Researcher: The binder covers a patch of helix, strand and loop on an SCP2 sterol-binding domain-containing protein from an Alphaproteobacteria bacterium. It is a nanobody, numbered sequentially along its chain rather than by an antibody scheme.

The target sequence is: MTLDTLIARFQDKLKTHPDFRATVKFDLGADGILLVDSTSRPGKVAAQDGEAQLTLTLAKDLLLGFMAGTKDPNVAYLTGKLKVKGPMGLAMKLNALLED

The starting binder is: QVQLVESGGGSVQAGGSLRLSCAASGKTDDIQVYGWFRQAPGKEREGVAALVLLVSRTYYADSVKGRFTVSLDNAKNTVYLQMNSLKPEDTALYYCAARDETIVVLDDESKYQYWGQGTQVTVSA

Predicted structure:
């Protein structure tokens, strides 16, 4: 599966969370990098590398599971399957977005 | 990049209470876990408590469960260890520690990147 499905799903998430304003990088390993920039509206989601305030490292299927509500970001974080780098205040806001 | 300074140690009679403080300064925004460790004379340093910030989870050594409480004042960047019902066996040098990644292993000091100098707690019979 390409990153196009993740891009589309994340774009929809940004539409329903207009108060989320950040740059976030999802490092999916061999599956590539997803860069989210919602500091301006409309927010941008693209399969590319770049600078970001927050970096999440996880498997692609895990991120799909978060978006589909079949995987719990808190469990993934506590078990080391999701690694987070950057400000914890911003990470908390992203976690709320992912759980919604 | 992170400095940790413990305070609040001292001498107390068995059954008493103390509250330790750990003031964090520097690049504290990235800290994900705070831990408390202790080392009694002639013994290895052991984990006492941990706080995982993102999910607000606390972990305790069996020997202190129900007596010790770890907490964070985020506005002050200060971690506390409230120690109640103290026993002579709690006598030790207490250290605050921190790391900027998750994976909580309560009793694995090699996982912590930043350490304070320690504060002495002495509990007399």

Modeller: Nothing here is measured; every structure and every effect on binding is a model's prediction. Each mutant is built on the best design so far and compared with it.

Researcher: Binder V33, in CDR1, has no steady contact with the target. Does V33T reduce the predicted affinity?

Modeller: Yes, it reduces it, and the mutant has no reliable docked arrangement. Contacts don't explain this. Threonine is similar in shape but more polar, so it may disturb the loop's own packing.

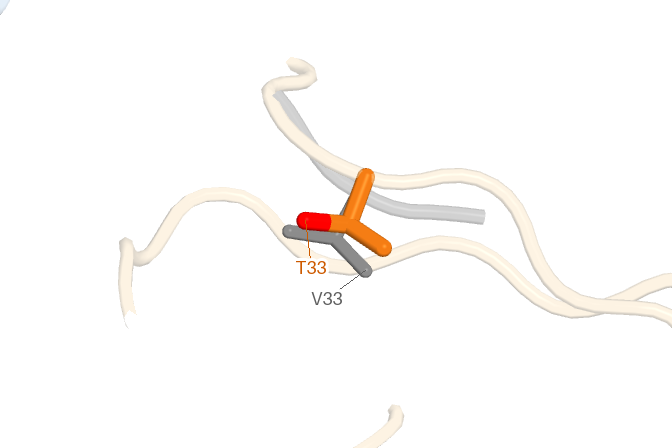
V33T has no target residue close enough to draw; close-ups show the old side chain in gray, the new in orange and target residues in blue. In every panel, a dashed line is a polar contact in that particular model; the description keeps to bonds found in a majority of the models.

Researcher: Binder D29, also in CDR1, forms a backbone-to-backbone hydrogen bond with target M88. How does D29M change binding?

Modeller: It erodes predicted binding, and the complex becomes uncertain. Methionine has the same backbone atoms, so the aspartate side chain may help indirectly, perhaps by shaping the loop.

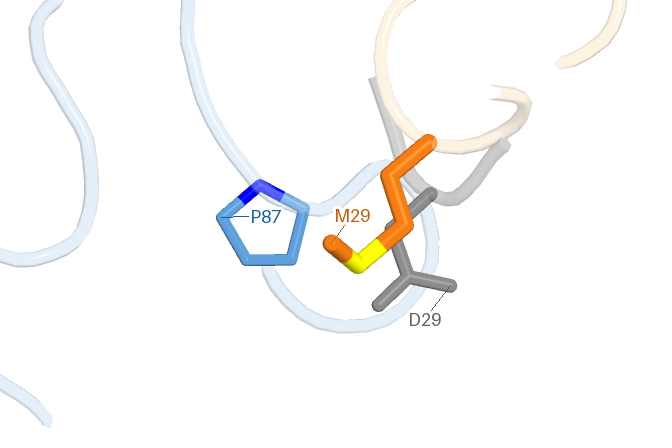
D29M is shown with target P87.

Researcher: Binder D100, in CDR3, only grazes target V84. Is D100M favourable or unfavourable?

Modeller: Unfavourable, by the prediction, with no trustworthy placement of the binder. Losing so faint a contact explains little, but the lost negative charge could matter near the target strand carrying K83 and K85.

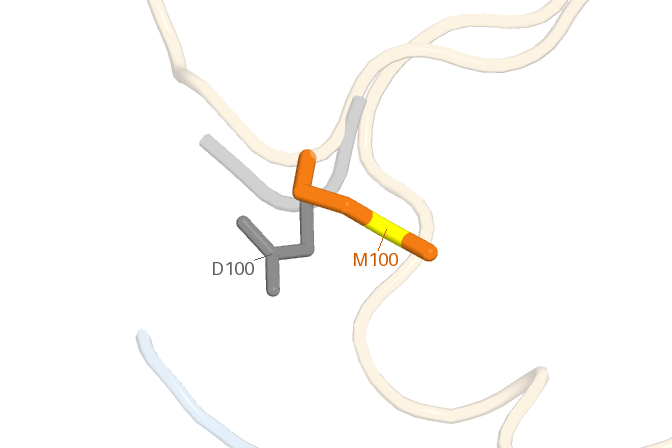
D100M is shown with no target residue in drawing range.

Researcher: Binder Q32, in CDR1, hydrogen-bonds to target Y77 and the backbone of V84, and rests against Y77 and M88. Is the Q32F mutant a stronger binder than the best design so far?

Modeller: No, it is predicted to be far weaker, and no convincing complex emerges. Phenylalanine is bulkier and cannot make those side-chain hydrogen bonds, which probably leaves the target's polar groups poorly satisfied.

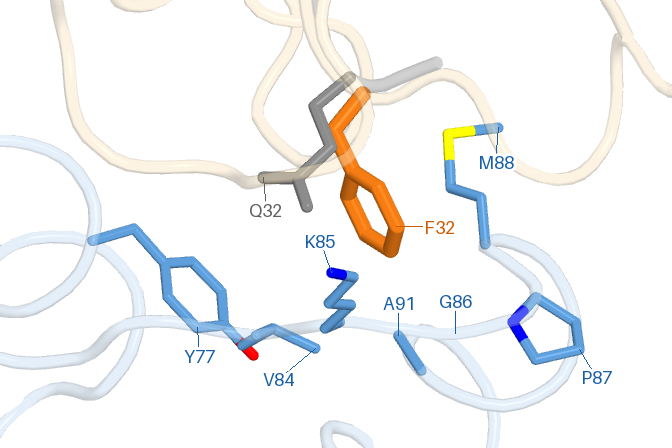
Q32F is shown among target residues including Y77, V84 and M88.

Researcher: Q32N keeps the amide that bonds to target Y77 and V84, on a shorter side chain. Does it reduce affinity?

Modeller: Yes, the predicted drop is large, and the docking is again unreliable. Asparagine is one methylene shorter and probably cannot bridge both partners. The site seems to need glutamine's reach as well as its amide.

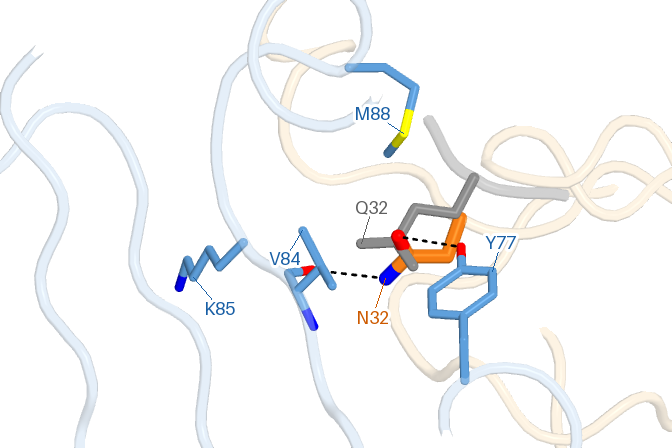
Q32N is shown with target Y77, V84, K85 and M88.

Researcher: Binder L54, in CDR2, nestles against target Y77, A91 and M92. What does L54V do to binding?

Modeller: It sharply erodes predicted binding, leaving the binder's position in doubt. Valine is still hydrophobic, but it is shorter and branches nearer the backbone, so it probably underfills the space between these helical residues.

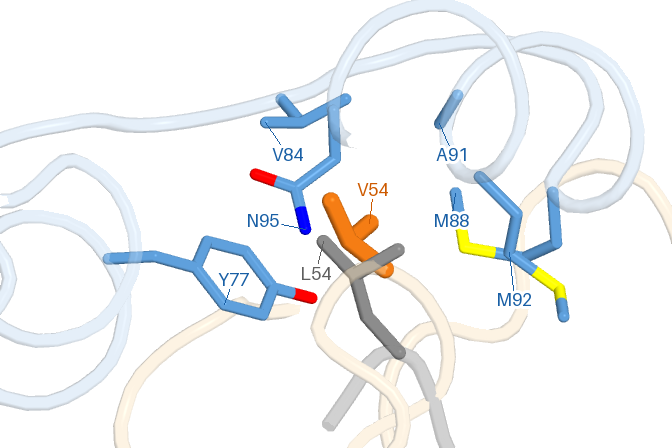
L54V is shown with target residues including Y77, A91 and M92.

Researcher: Is L54A, at that same contact with target Y77, A91 and M92, favourable or unfavourable?

Modeller: Strongly unfavourable in the prediction, with no dependable binding geometry. A lone methyl group presumably gives up most of the nonpolar surface that leucine buries.

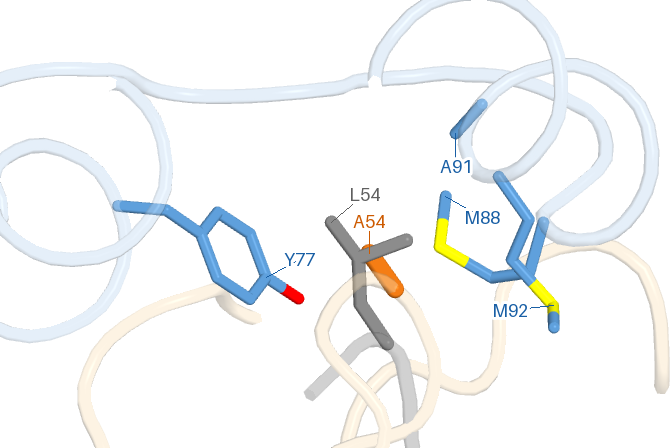
L54A is shown with target Y77, M88, A91 and M92.

Researcher: Next door, binder L53 just brushes target M92. Is the L53V mutant a stronger binder?

Modeller: Yes, it is predicted to be stronger, and it becomes the best design so far. Valine lightly touches both M88 and M92. A more compact side chain may let CDR2 settle against the two methionines, though the contact change is small.

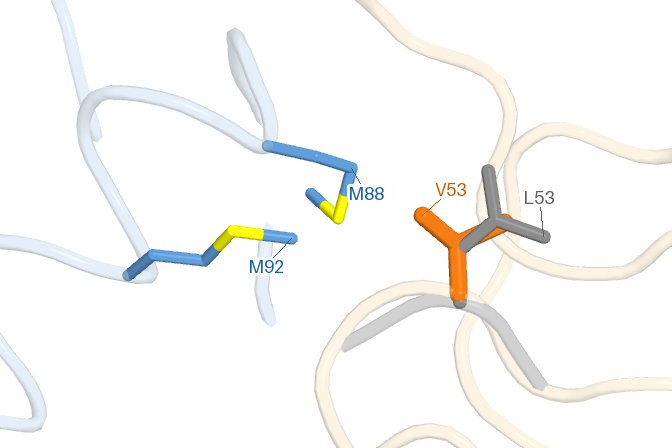
L53V is shown with target M88 and M92.

Researcher: Binder L106, in CDR3, makes no lasting target contact. Does L106Y reduce affinity?

Modeller: No, it raises predicted affinity and is carried forward with L53V. The tyrosine just reaches target L78. Its ring may cover a little more of that leucine or steady CDR3, but such a light touch is only a partial explanation.

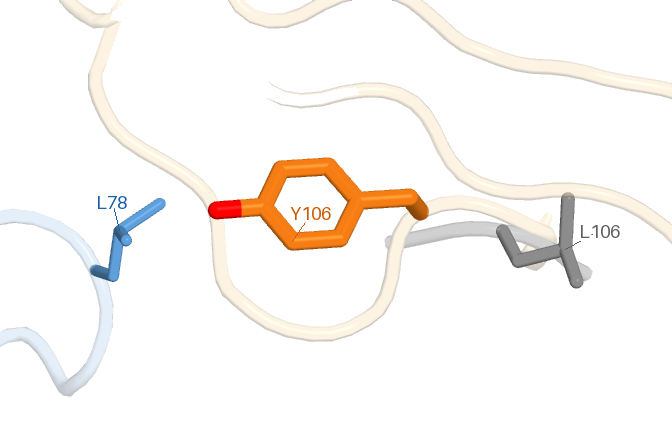
L106Y is shown with target L78.

Researcher: Binder I31, in CDR1, has a glancing contact with target M88. How does I31T change binding?

Modeller: It leaves predicted binding about as it is, so I31 stays. Threonine makes the same faint contact, suggesting that little depends on a hydrophobic side chain here.

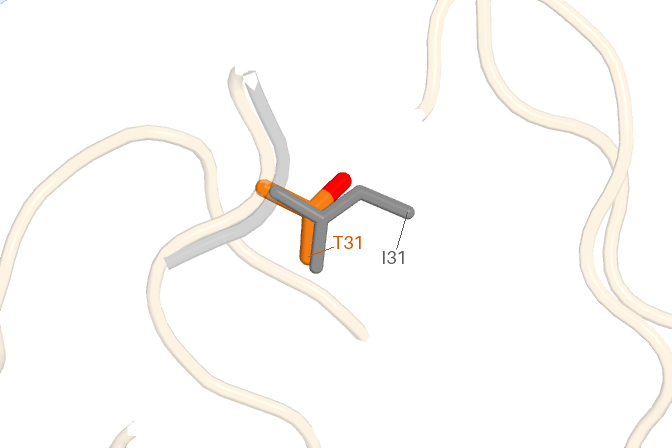
I31T is shown with no target residue near enough to include.

Researcher: Binder Y59, in CDR2, skims target L78. Is Y59W favourable or unfavourable?

Modeller: Unfavourable, the model predicts. Tryptophan keeps no steady contact with the target. The larger ring may fit poorly among its binder neighbours, although the small contact lost hardly settles the cause.

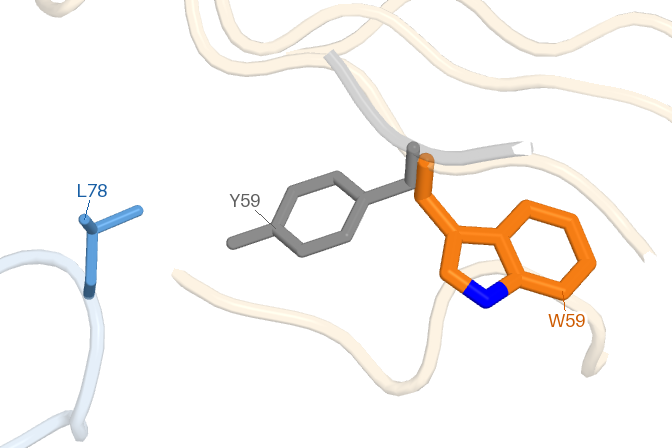
Y59W is shown with target L78.

Researcher: Back at binder L54, which lies against target Y77, A91 and M92, is the L54K mutant a stronger binder?

Modeller: No, it is expected to be far weaker, and it has no credible docked position. Lysine has the length, but it probably brings a charge into a largely nonpolar site while losing leucine's branched shape.

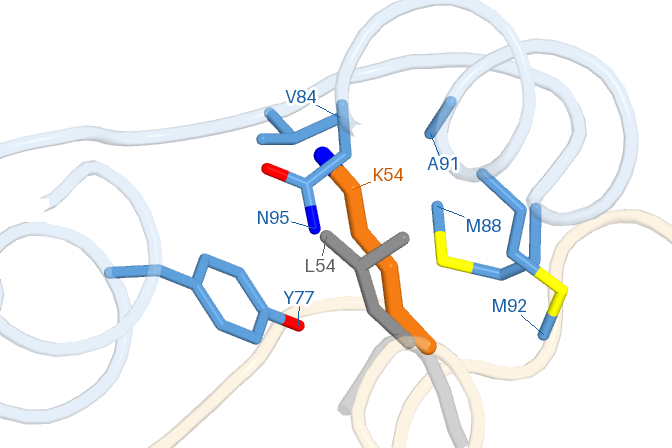
L54K, laid onto the earlier design's pose, is shown with target residues including Y77, A91 and M92.

Researcher: L54E offers those same three target residues the opposite charge. Does it reduce affinity?

Modeller: Yes, greatly in the prediction, and the complex is again unresolved. Stripping water from a carboxylate is costly without a compensating partner. With valine, alanine and lysine also faring badly, the site appears to need both leucine's size and its hydrophobicity.

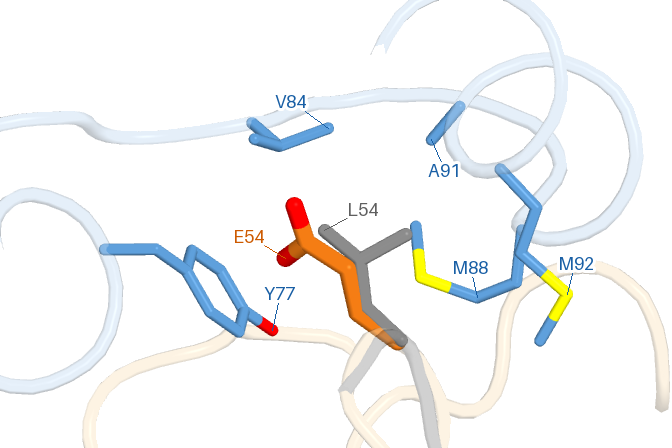
L54E, laid onto the earlier design's pose, is shown with target residues including Y77, M88 and M92.

Researcher: Binder V104, in CDR3, lightly touches target L78, T79 and G80. What does V104Y do to binding?

Modeller: It erodes predicted binding, so V104 stays. Tyrosine actually presses more closely on all three, but more contact need not mean a better fit. Its bulk at this helix end may keep the rest of CDR3 from seating well.

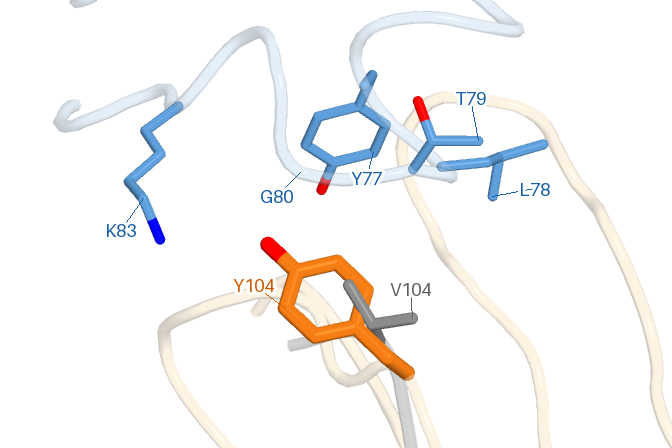
V104Y is shown with target residues including L78, T79 and G80.

Researcher: Binder R57, in CDR2, leans on target L78. Is R57T favourable or unfavourable?

Modeller: Neither; the prediction looks neutral, and R57 is retained. Threonine only grazes L78, so arginine's closer packing and positive charge seem to bring little net benefit.

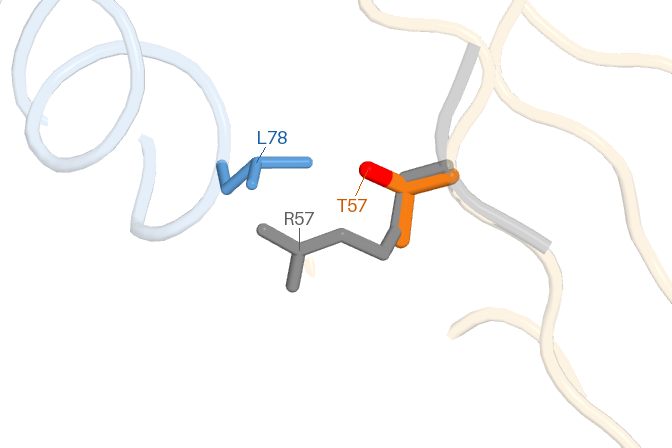
R57T is shown with target L78.

Researcher: Returning to binder D29 and its backbone bond with target M88, is the D29F mutant a stronger binder?

Modeller: No, it is predicted to be weaker. The backbone bond survives and the ring adds packing against target P87, so contacts don't account for the loss. Since methionine also fares worse, the loop may prefer a small or charged side chain to a large hydrophobic one.

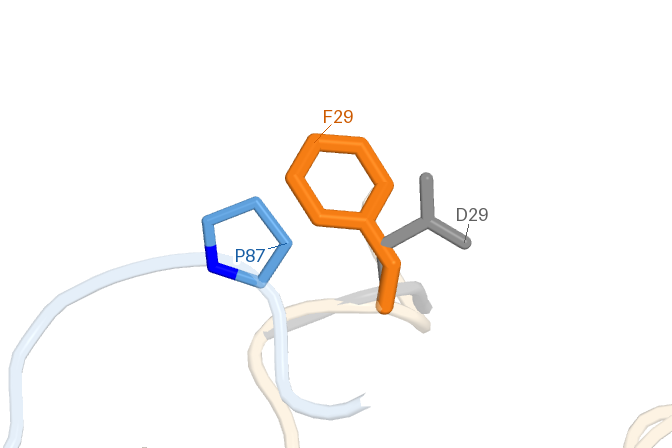
D29F is shown with target P87.

Researcher: At binder V104, with its light touches on target L78, T79 and G80, does V104T reduce affinity?

Modeller: No, it raises predicted affinity and joins L53V/L106Y in the best design so far. Threonine packs against T79. Elsewhere, binder T102 gains contact with target K83, while binder V52 loses its packing on Y77 and L78. Unlike tyrosine, threonine keeps valine's size, and its polarity may suit this helix end and allow a small shift in seating.

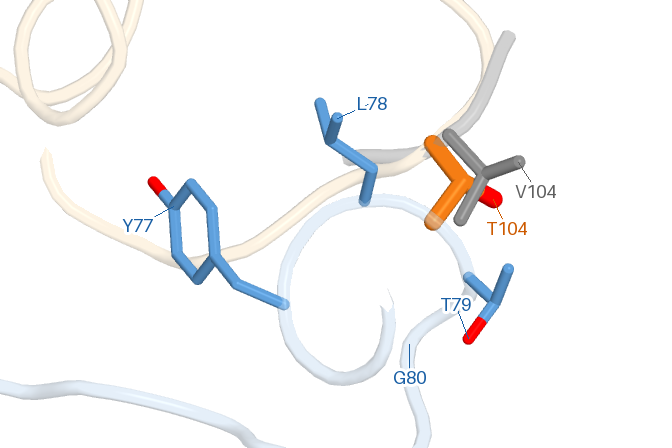
V104T is shown with target Y77, L78, T79 and G80.

Researcher: Binder R99, in CDR3, has no persistent target contact. How does R99T change binding?

Modeller: It boosts predicted binding and is kept. Threonine has no steady contact either, but binder Q32 now packs against target V84, and binder V52 regains Y77. The effect is probably indirect: removing a long, positive side chain may help the loops settle near the target's lysine-bearing strand.

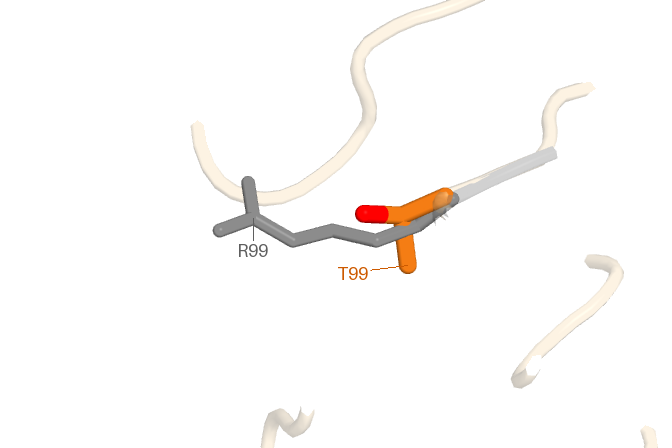
R99T is shown with no target residue close enough to draw.

Researcher: Which design comes out best overall?

Modeller: The one carrying L53V/R99T/V104T/L106Y. It is predicted to bind far better than the start, and its modelled interface is confident.

Its sequence is: QVQLVESGGGSVQAGGSLRLSCAASGKTDDIQVYGWFRQAPGKEREGVAALVVLVSRTYYADSVKGRFTVSLDNAKNTVYLQMNSLKPEDTALYYCAATDETITVYDDESKYQYWGQGTQVTVSA

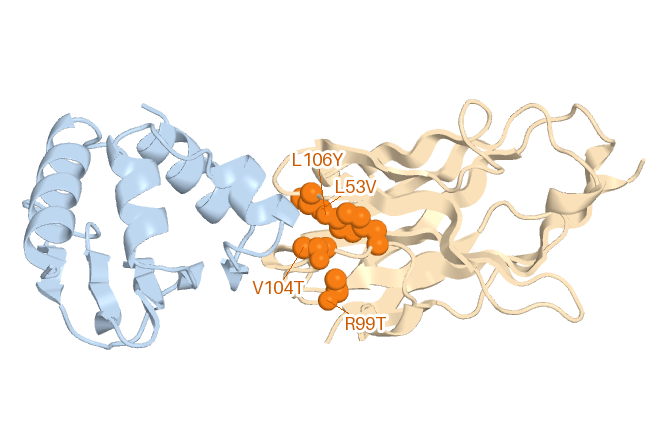
The whole final complex is shown with the target pale blue, the binder pale orange and the side chains that differ from the start as orange spheres.

Researcher: What does this target want from a binder?

Modeller: The predictions favour keeping two anchors. Binder Q32 supplies an amide long enough to hydrogen-bond to target Y77 and the V84 backbone, while packing against V84 and M88. Binder L54 supplies a full-sized hydrophobic side chain against target Y77, A91 and M92. Every replacement tried at either brings a large predicted loss.

Around them, the final model has compact valines in CDR2: V52 on target Y77, V53 on M88, and V55 on N74 and L78. In CDR1, D29 keeps its backbone bond to target M88, and D30 rests on G86. CDR3 meets the target with small polar or acidic residues: D100 forms a salt bridge with K85, T102 packs on Y77 and K83 and hydrogen-bonds to the V84 backbone, and T104 sits against T79. Tyrosine at binder 106 and threonine at 99 are also favoured, despite little or no direct contact, while 31 and 57 tolerate threonine.

The predictions argue against shrinking or charging binder L54, shortening Q32 or making it aromatic, and swapping D29 or D100 for large hydrophobic residues. They also disfavour threonine at 33, tryptophan at 59 and tyrosine at 104. On this surface they favour side chains of the right length and polarity over added bulk that merely touches more of the target.